# Mutating a nanobody against MntR

The target is MntR, a transcriptional regulator from Desulfovibrionaceae.

Target sequence: MQKPDVAKQPALTPVLENYLEVIFRIEAKDGAVRASSIADMANVTRSTVTGAVKLLKDMGYVEYSPYSLIYLTDKGKDIGRKIAHRHFVFGAFLEKILMLNPEDADVTACALEHVVPEHIVQRLGEFVLFLKSRPEMWSDWQETFKRENIFKSSHTAATIAETLGGKRRGS

Starting nanobody: QVQLVESGGGLVQSGDSLRLSCTASGRTLSDYLVGWYRQAPGKRRELVADIFPSGFTNYADSVKGRFTISRDNTKDTVYLQMNSLKPEDTAVYYCNAVDLKEDESYWGKGTQVTVSS

Here is the predicted structure of the unmutated complex.
């Protein structure tokens, strides 16, 4: 016999995760979180924000009453910190290492942060921090990228193979 | 199960330093998001600092430049170095560890830090 599954809380969706991240970032920046600030940052209407915040409250991620500030619960802070970290890791990789436009990096990081498995985020974050700790290697990468345009030409694959000793195999 | 133990709290004077330690029994902390929270009487518990498995760290604005979080995986310990302590830093400090893969979090019992003027 099966019981109805209607009592279970809905799963946290990428859209709701994004709201938790936005709330977390506003709190870190401004100290206080208002629905209007969320609407501005997320580029949505106040009514959309109110709907999302009520869902997040019912799921135990925020504390909210009409005419009050929005507060993250401990559970909400855990998720907000997790997603914000993913955003920072992808943003740093795209903007600082790949030297992409900051706006493109931010938009792309927002798109990626909800879908990437945690172990990949961890390894990428470790790589970002490794490069930052090695200023001479970091400088060499930036100089090489600019001078050689290694990602602009069709010979990039041949150059990479030659660099990695792709001429022959031995024992 | 992860059991967290904080140590290093105490009574100090304004301007002094303390180092808090958080250790785990049962499992290592290397794969956990580890954070220090504090709660003063009548106030909400607030995140002070955290360190991700990747090594990234975050700090509350009120402690930036004075506090440093670090991880020593060989000792399975997370530290909070608190320099230039102020009376406003008086609180119970809690270690928190979050398993980012399993949505589980654990809390220590807390250690008191009291900073006299």
């Amino acid at each position: 016999m099966q019981k109805p599954d209607v009592a279970k809380q809905p799963a946290l969706t990428p859209v709701l995760e994004n709201y938790l991240e936005v709330i977390f970032r506003i709190e870190a920046k401004d100290g206080a979180v208002r629905a209007s600030s969320i609407a501005d940052m997320a580029n949505v209407t106040r009514s959309t924000v109110t709907g999302a915040v009520k869902l997040l409250k019912d799921m135990g991620y925020v504390e909210y009453s009409p005419y009050s500030l929005i507060y993250l619960t401990d559970k909400g802070k855990d998720i907000g910190r997790k997603i914000a970290h993913r955003h920072f890791v992808f943003g740093a990789f795209l903007e600082k290492i790949l030297m992409l436009n900051p706006e493109d990096a931010d938009v792309t990081a927002c798109a990626l942060e909800h879908v990437v498995p945690e172990h990949i985020v961890q390894r990428l974050g470790e790589f970002v921090l490794f490069l930052k700790s090695r200023p001479e290697m970091w400088s060499d990468w930036q100089e090489t990228f600019k001078r050689e345009n290694i990602f602009k030409s069709s010979h990039t694959a041949a150059t990479i193979a030659e660099t990695l000793g792709g001429k022959r195999r031995g024992s | 199960q992860v059991q967290l133990v904080e140590s290093g709290g105490g009574l100090v004077q304004s301007g002094d330093s303390l180092r808090l330690s958080c250790t785990a029994s049962g499992r290592t902390l290397s794969d956990y998001l580890v954070g220090w929270y504090r709660q003063a009487p009548g106030k909400r518990r607030e995140l002070v600092a955290d360190i991700f498995p990747s090594g990234f760290t975050n700090y509350a604005d009120s402690v930036k430049g004075r506090f440093t979080i670090s991880r020593d995986n060989t000792k399975d310990t997370v530290y909070l170095q608190m320099n230039s302590l102020k009376p406003e830093d008086t609180a119970v400090y809690y270690c928190n560890a979050v398993d980012l893969k399993e949505d589980e979090s654990y809390w220590g019992k807390g250690t008191q830090v009291t900073v006299s003027s």

Every effect on binding described here, like every structure, is computed and not measured. Numbering is sequential along each chain, without an antibody scheme.

The nanobody lies across a mostly helical surface. Its framework residues Arg44 and Arg45 form salt bridges with target Glu63 and Asp74, while its Leu33, Tyr37, Leu47, Asp50 and Phe52 surround target Arg81. From CDR2, Phe56 covers target His85, Val89, Gly125, Val128 and Leu129. From CDR3, Leu100 meets target Lys82 and Glu118.

Each mutant is compared with the parent sequence, the best nanobody so far.

## Mutant 1

Pro53Lys and Phe56Tyr make the modelled interaction much weaker. The mutant cannot be placed reliably. These CDR2 mutations remove a rigid proline beside target Gln122 and add a hydroxyl near target Val89 and Leu129, and either could be costly.

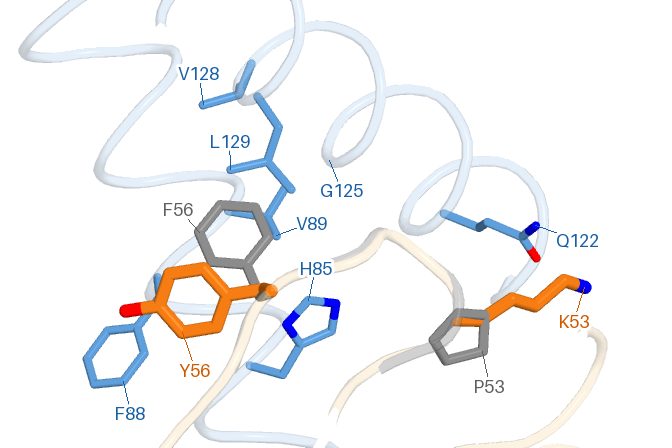
Phe56Tyr and Pro53Lys on the parent's pose near target His85, Val89 and Gln122, with old side chains gray, new ones orange and target residues blue. Here and below, any dashes link polar atoms that lie close in one sampled model; some don't hold up in repeat predictions, and the text doesn't count them.

## Mutant 2

With Leu100Phe alone, the modelled interaction weakens sharply. The leucine lay against target Lys82 and Glu118, but the ring's contacts are unknown because this mutant's pose is uncertain.

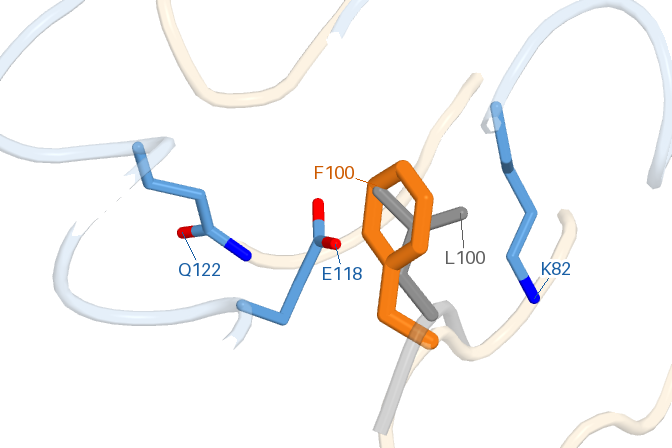
Leu100Phe with target Lys82, Glu118 and Gln122.

## Mutant 3

Asp50Asn and Val98Thr leave the modelled interaction far weaker. No dependable pose emerges. The first removes the CDR2 charge that pairs with target Arg81, a plausible cause, though the second also makes a CDR3 contact with target Asp78 more polar.

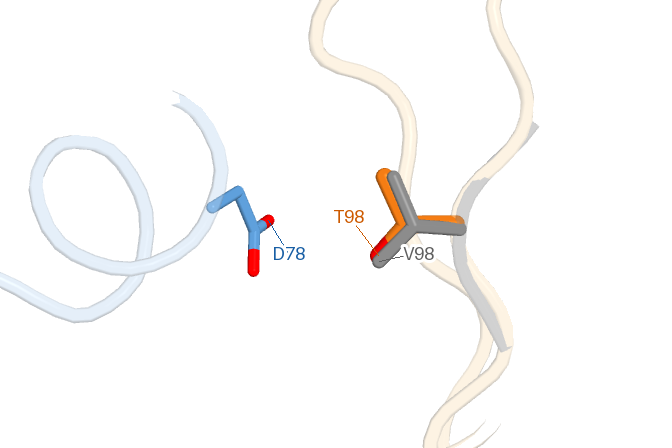
Val98Thr on the parent's pose beside target Asp78.

## Mutant 4

Leu33Ala and Asn58Met strengthen the modelled interaction. In CDR2, Asn58 had no consistent partner, whereas methionine reaches target Phe24, Ala84 and Phe88, a nonpolar patch suited to its flexible, greasy chain. In CDR1, Ala33 only grazes target Arg81.

Elsewhere, nanobody Asp61 gains a backbone hydrogen bond with target Ala28, while Arg45 loses its salt bridge. The methionine is the likelier contributor, but it is not tested alone. Both mutations enter the parent sequence.

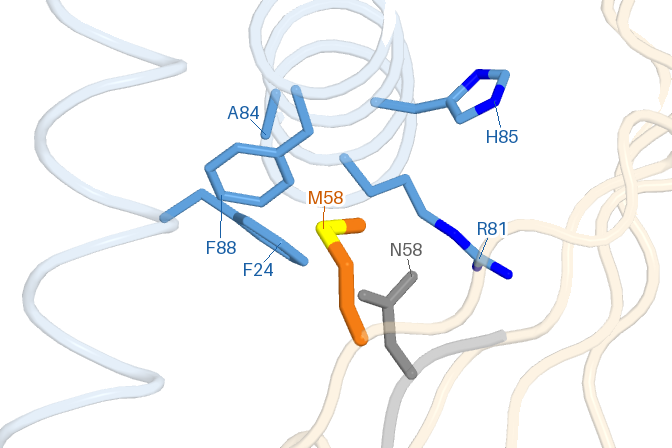
Asn58Met among target Phe24, Ala84 and Phe88.

## Mutant 5

Phe52Ile, Gly55Ala, Phe56Thr and Asp103Asn greatly weaken the modelled interaction. The pose is unresolved and the blame cannot be divided. The nanobody gives up both CDR2 rings around target His85, a flexible glycine, and the CDR3 salt bridge to target Lys82.

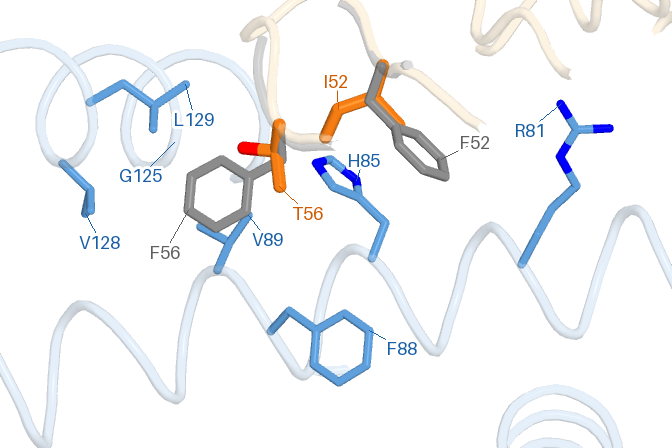
Phe56Thr and Phe52Ile on the parent's pose near target Arg81, His85 and Phe88.

## Mutant 6

The modelled interaction gets weaker with Ser30Glu and Phe56Ser. Position 30 in CDR1 has no lasting target contact either way. Ser56 hydrogen-bonds to target His85 but abandons the ring's broad cover of target Phe88, Val89, Ala92 and Leu129, probably a poor trade.

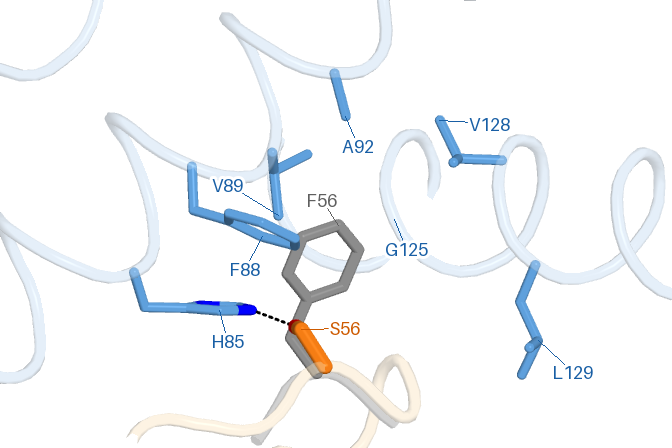
Phe56Ser facing target His85, Phe88, Val89 and Leu129.

## Mutant 7

Ser54Tyr, Val98Ala, Leu100Asn and Ser105Arg weaken the modelled interaction. Tyr54 keeps the hydrogen bond to target His85 and extends to Glu126 and Leu129, while Arg105 forms a salt bridge with target Asp78. However, Ala98 and Asn100 largely withdraw from target Asp78 and Lys82, and that lost CDR3 packing may outweigh the gains.

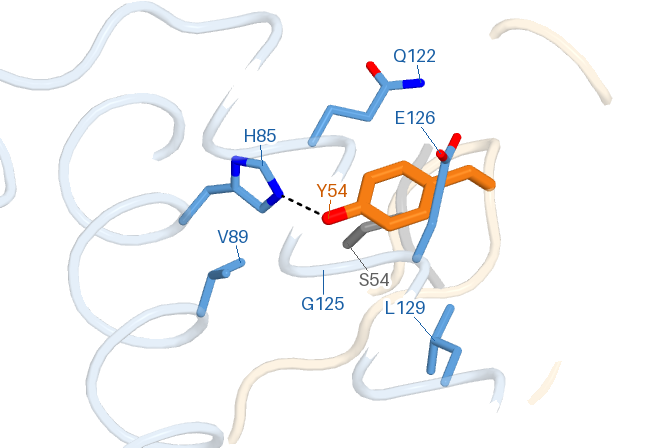
Ser54Tyr near target His85, Glu126 and Leu129.

## Mutant 8

Gly35Tyr, Phe52Thr, Pro53Asn and Gly55Val give a much weaker modelled interaction. Its geometry is uncertain. Replacing glycines could crowd the nanobody or strain its backbone, and threonine offers target Arg81 and His85 less surface than the ring did.

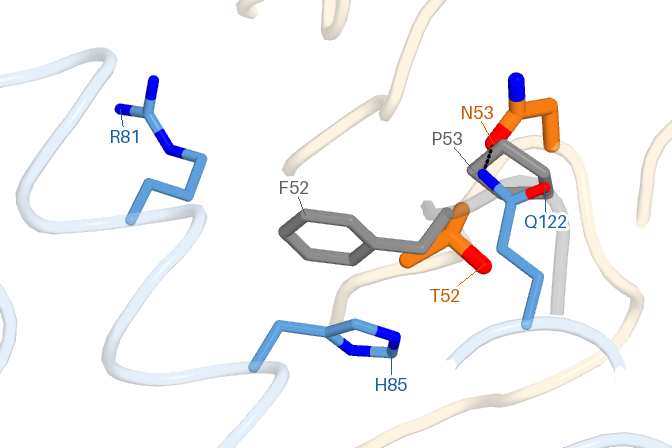
Phe52Thr and Pro53Asn with target Arg81, His85 and Gln122.

## Mutant 9

After Ala33Ser, Phe56Leu, Tyr59Asp and Asn96Gln, the modelled interaction is far weaker. Leu56 retains target Phe88, Val89 and Leu129 but loses His85, Ala92, Gly125 and Val128, suggesting that hydrophobicity alone cannot replace the ring. Asp59 drops a light contact with target Ala28. Positions 33 and 96 meet target Arg81 much as before.

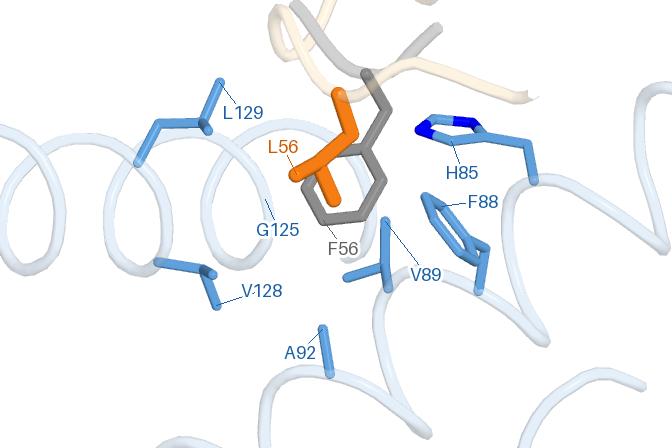
Phe56Leu among target Phe88, Val89 and Leu129.

## Mutant 10

Leu100Phe, now on the parent carrying Ala33 and Met58, makes the modelled interaction stronger. The ring keeps target Lys82 and Glu118 and adds Arg81 and His85, side chains that suit an aromatic face.

This same mutation was very costly in mutant 2, so its value depends on the background, perhaps because the intervening mutations settle the pose. Phe100 joins the parent sequence.

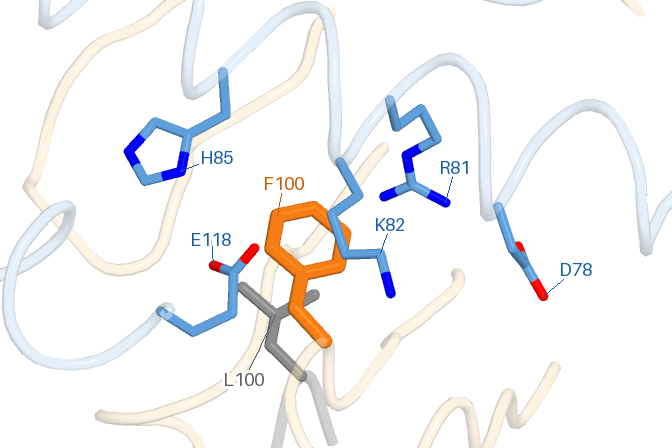
Leu100Phe beside target Arg81, Lys82, His85 and Glu118.

## Mutant 11

Ser54Glu with Lys101Tyr weakens the modelled interaction considerably. Glu54 still hydrogen-bonds to target His85 but now lies against target Glu126, where like charges may repel. In CDR3, Tyr101 loses the lysine's contacts with target Glu118 and His119. Nanobody Pro53 also leaves target Gln122.

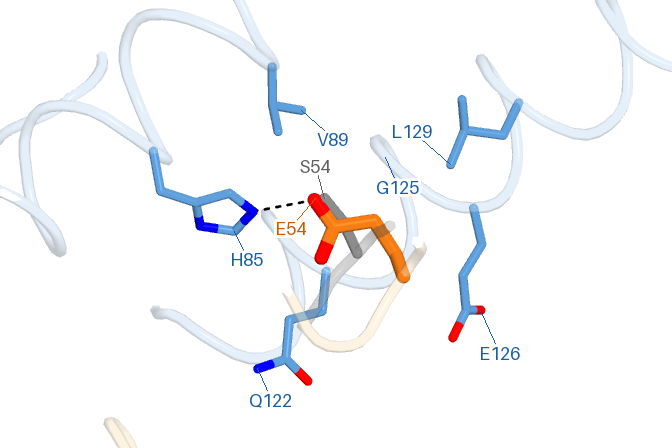
Ser54Glu near target His85, Glu126 and Leu129.

## Mutant 12

On its own, Lys101Tyr yields a weaker modelled interaction. The tyrosine stays against target Glu118 and His119 and even hydrogen-bonds to Gln122, so the contacts do not explain the decline, though losing a positive charge near Glu118 might. The smaller drop than in mutant 11 implies that Glu54 added to the cost there.

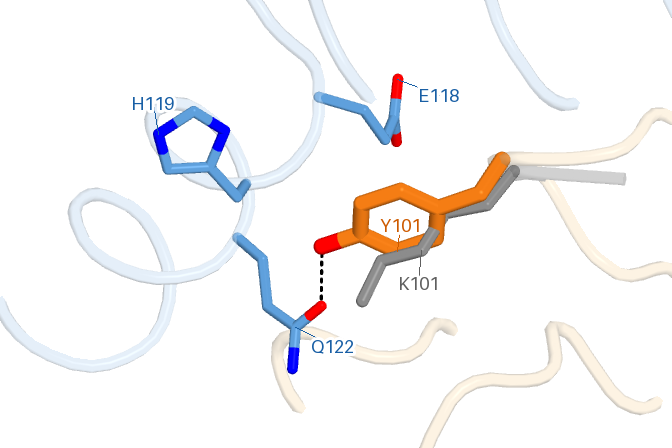
Lys101Tyr with target Glu118, His119 and Gln122.

## Mutant 13

Pro53Arg, Ser54Glu, Val98Ile and Lys101Tyr together strengthen the modelled interaction. Arg53 hydrogen-bonds to the backbone of target Gln122 and rests against Leu129. Glu54 keeps target His85, stays clear of Glu126 and gains a backbone hydrogen bond with Lys132. Ile98 and Tyr101 keep their predecessors' partners, and nanobody Arg45 regains its salt bridge.

Only Arg53 and Ile98 distinguish this from mutant 11, so one or both account for the reversal. Arginine may reposition CDR2 or offset the neighboring glutamate's charge. All four mutations pass into the parent sequence.

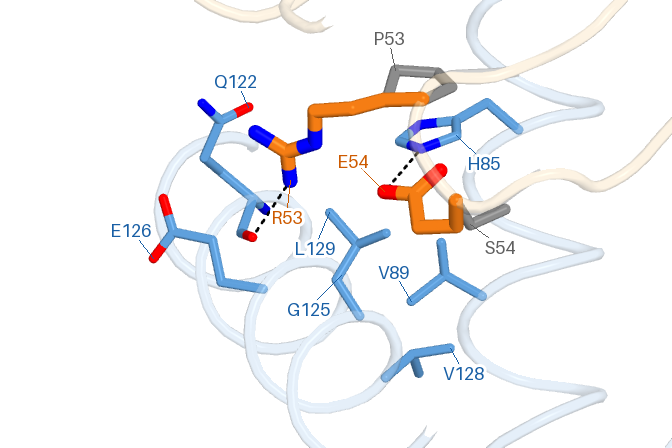
Ser54Glu and Pro53Arg near target His85, Gln122 and Leu129, with the old nanobody laid onto the new pose.

## Mutant 14

Ser105Tyr makes the modelled interaction weaker. The ring leans on target Asp78, which the serine only brushed, but nanobody Phe100 loses its backbone hydrogen bond to target Lys82. The added bulk may nudge CDR3 out of place.

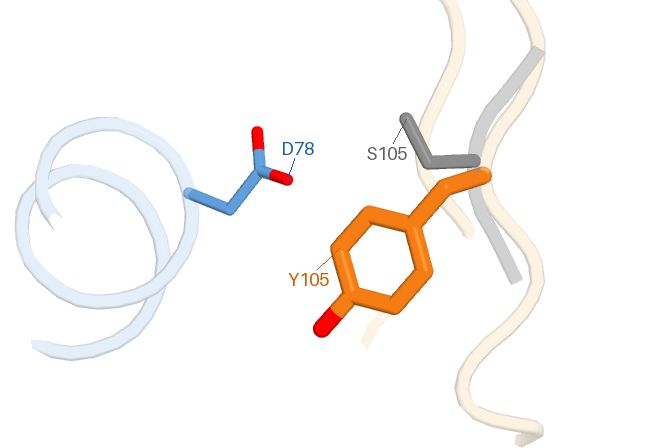
Ser105Tyr beside target Asp78.

## Mutant 15

The modelled interaction becomes much weaker with Phe100Ser and Tyr101Leu. Ser100 turns to target Glu118 and Gln122, giving up Arg81, Lys82 and His85, while Leu101 trades target His119 for Gln122. Losing the ring at 100 probably matters most, though it is not isolated here.

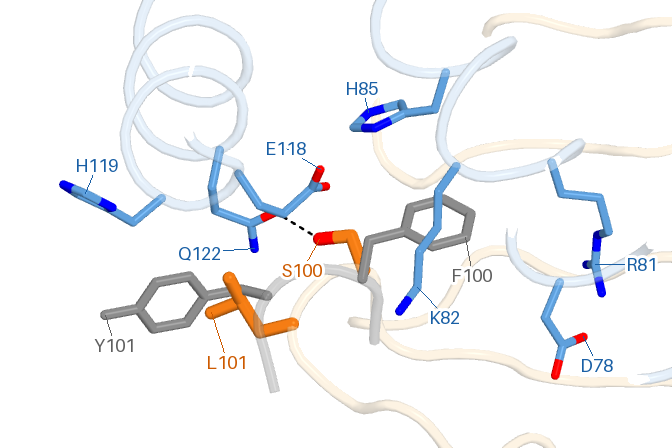
Phe100Ser and Tyr101Leu near target Arg81, Lys82, His85 and Glu118.

## Mutant 16

Asp50Val, Phe52Tyr, Glu54Arg and Phe100Leu drastically weaken the modelled interaction. No trustworthy pose remains to single out a cause. The mutations remove the salt bridge to target Arg81, add a hydroxyl near target Phe88, reverse a charge near target Lys132 and take the ring from position 100.

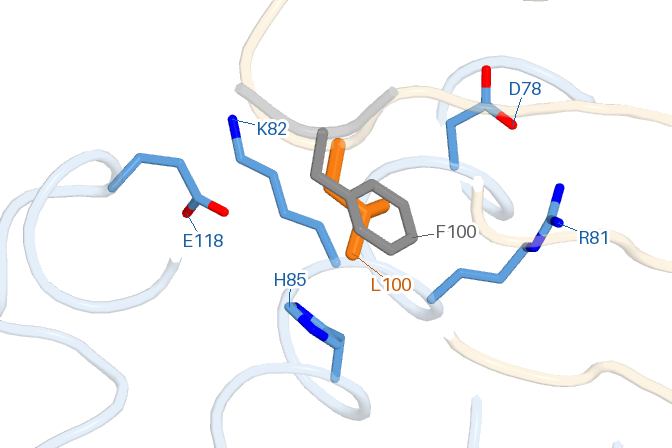
Phe100Leu on the parent's pose beside target Arg81, Lys82 and His85.

## The final design

Mutant 13 is the best overall, carrying Leu33Ala, Pro53Arg, Ser54Glu, Asn58Met, Val98Ile, Leu100Phe and Lys101Tyr. Its modelled interaction is far stronger than the starting nanobody's, and its interface is predicted with confidence.

Final nanobody: QVQLVESGGGLVQSGDSLRLSCTASGRTLSDYAVGWYRQAPGKRRELVADIFREGFTMYADSVKGRFTISRDNTKDTVYLQMNSLKPEDTAVYYCNAIDFYEDESYWGKGTQVTVSS

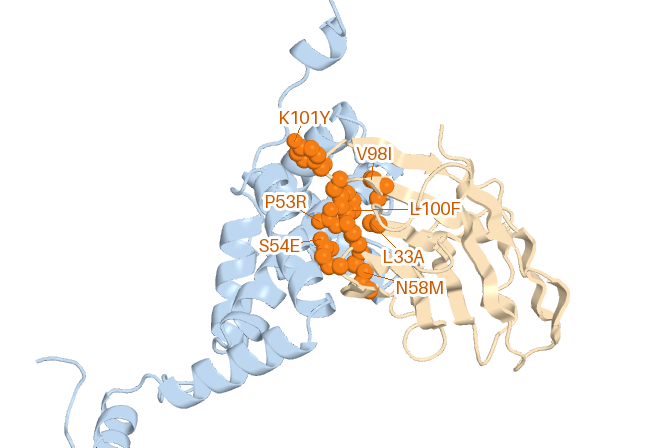
The final complex, with the target pale blue, the nanobody pale orange and side chains that differ from the start as orange spheres.

## What MntR wants from a binder

The predictions favor nonpolar cover of the target surface around Phe88, supplied by nanobody Phe52, Phe56 and Met58. Every mutant replacing either phenylalanine fares worse, although always with other mutations present.

They also favor surrounding target Arg81 with an acid at nanobody position 50, hydrogen bonds from Tyr37 and Asn96 and, once Ala33 and Met58 are present, a ring at 100. Around the edge, nanobody Arg44, Arg45 and Asp103 complement target Glu63, Asp74 and Lys82. Arg53, Glu54, Ile98 and Tyr101 are favored as a set, with Glu54 and Tyr101 unfavorable without the other two.

The predictions argue against neutralizing Asp50, shrinking the side chains at 56 or 100, and adding bulk at 105. New hydrogen bonds do not appear to repay lost aromatic packing on this target.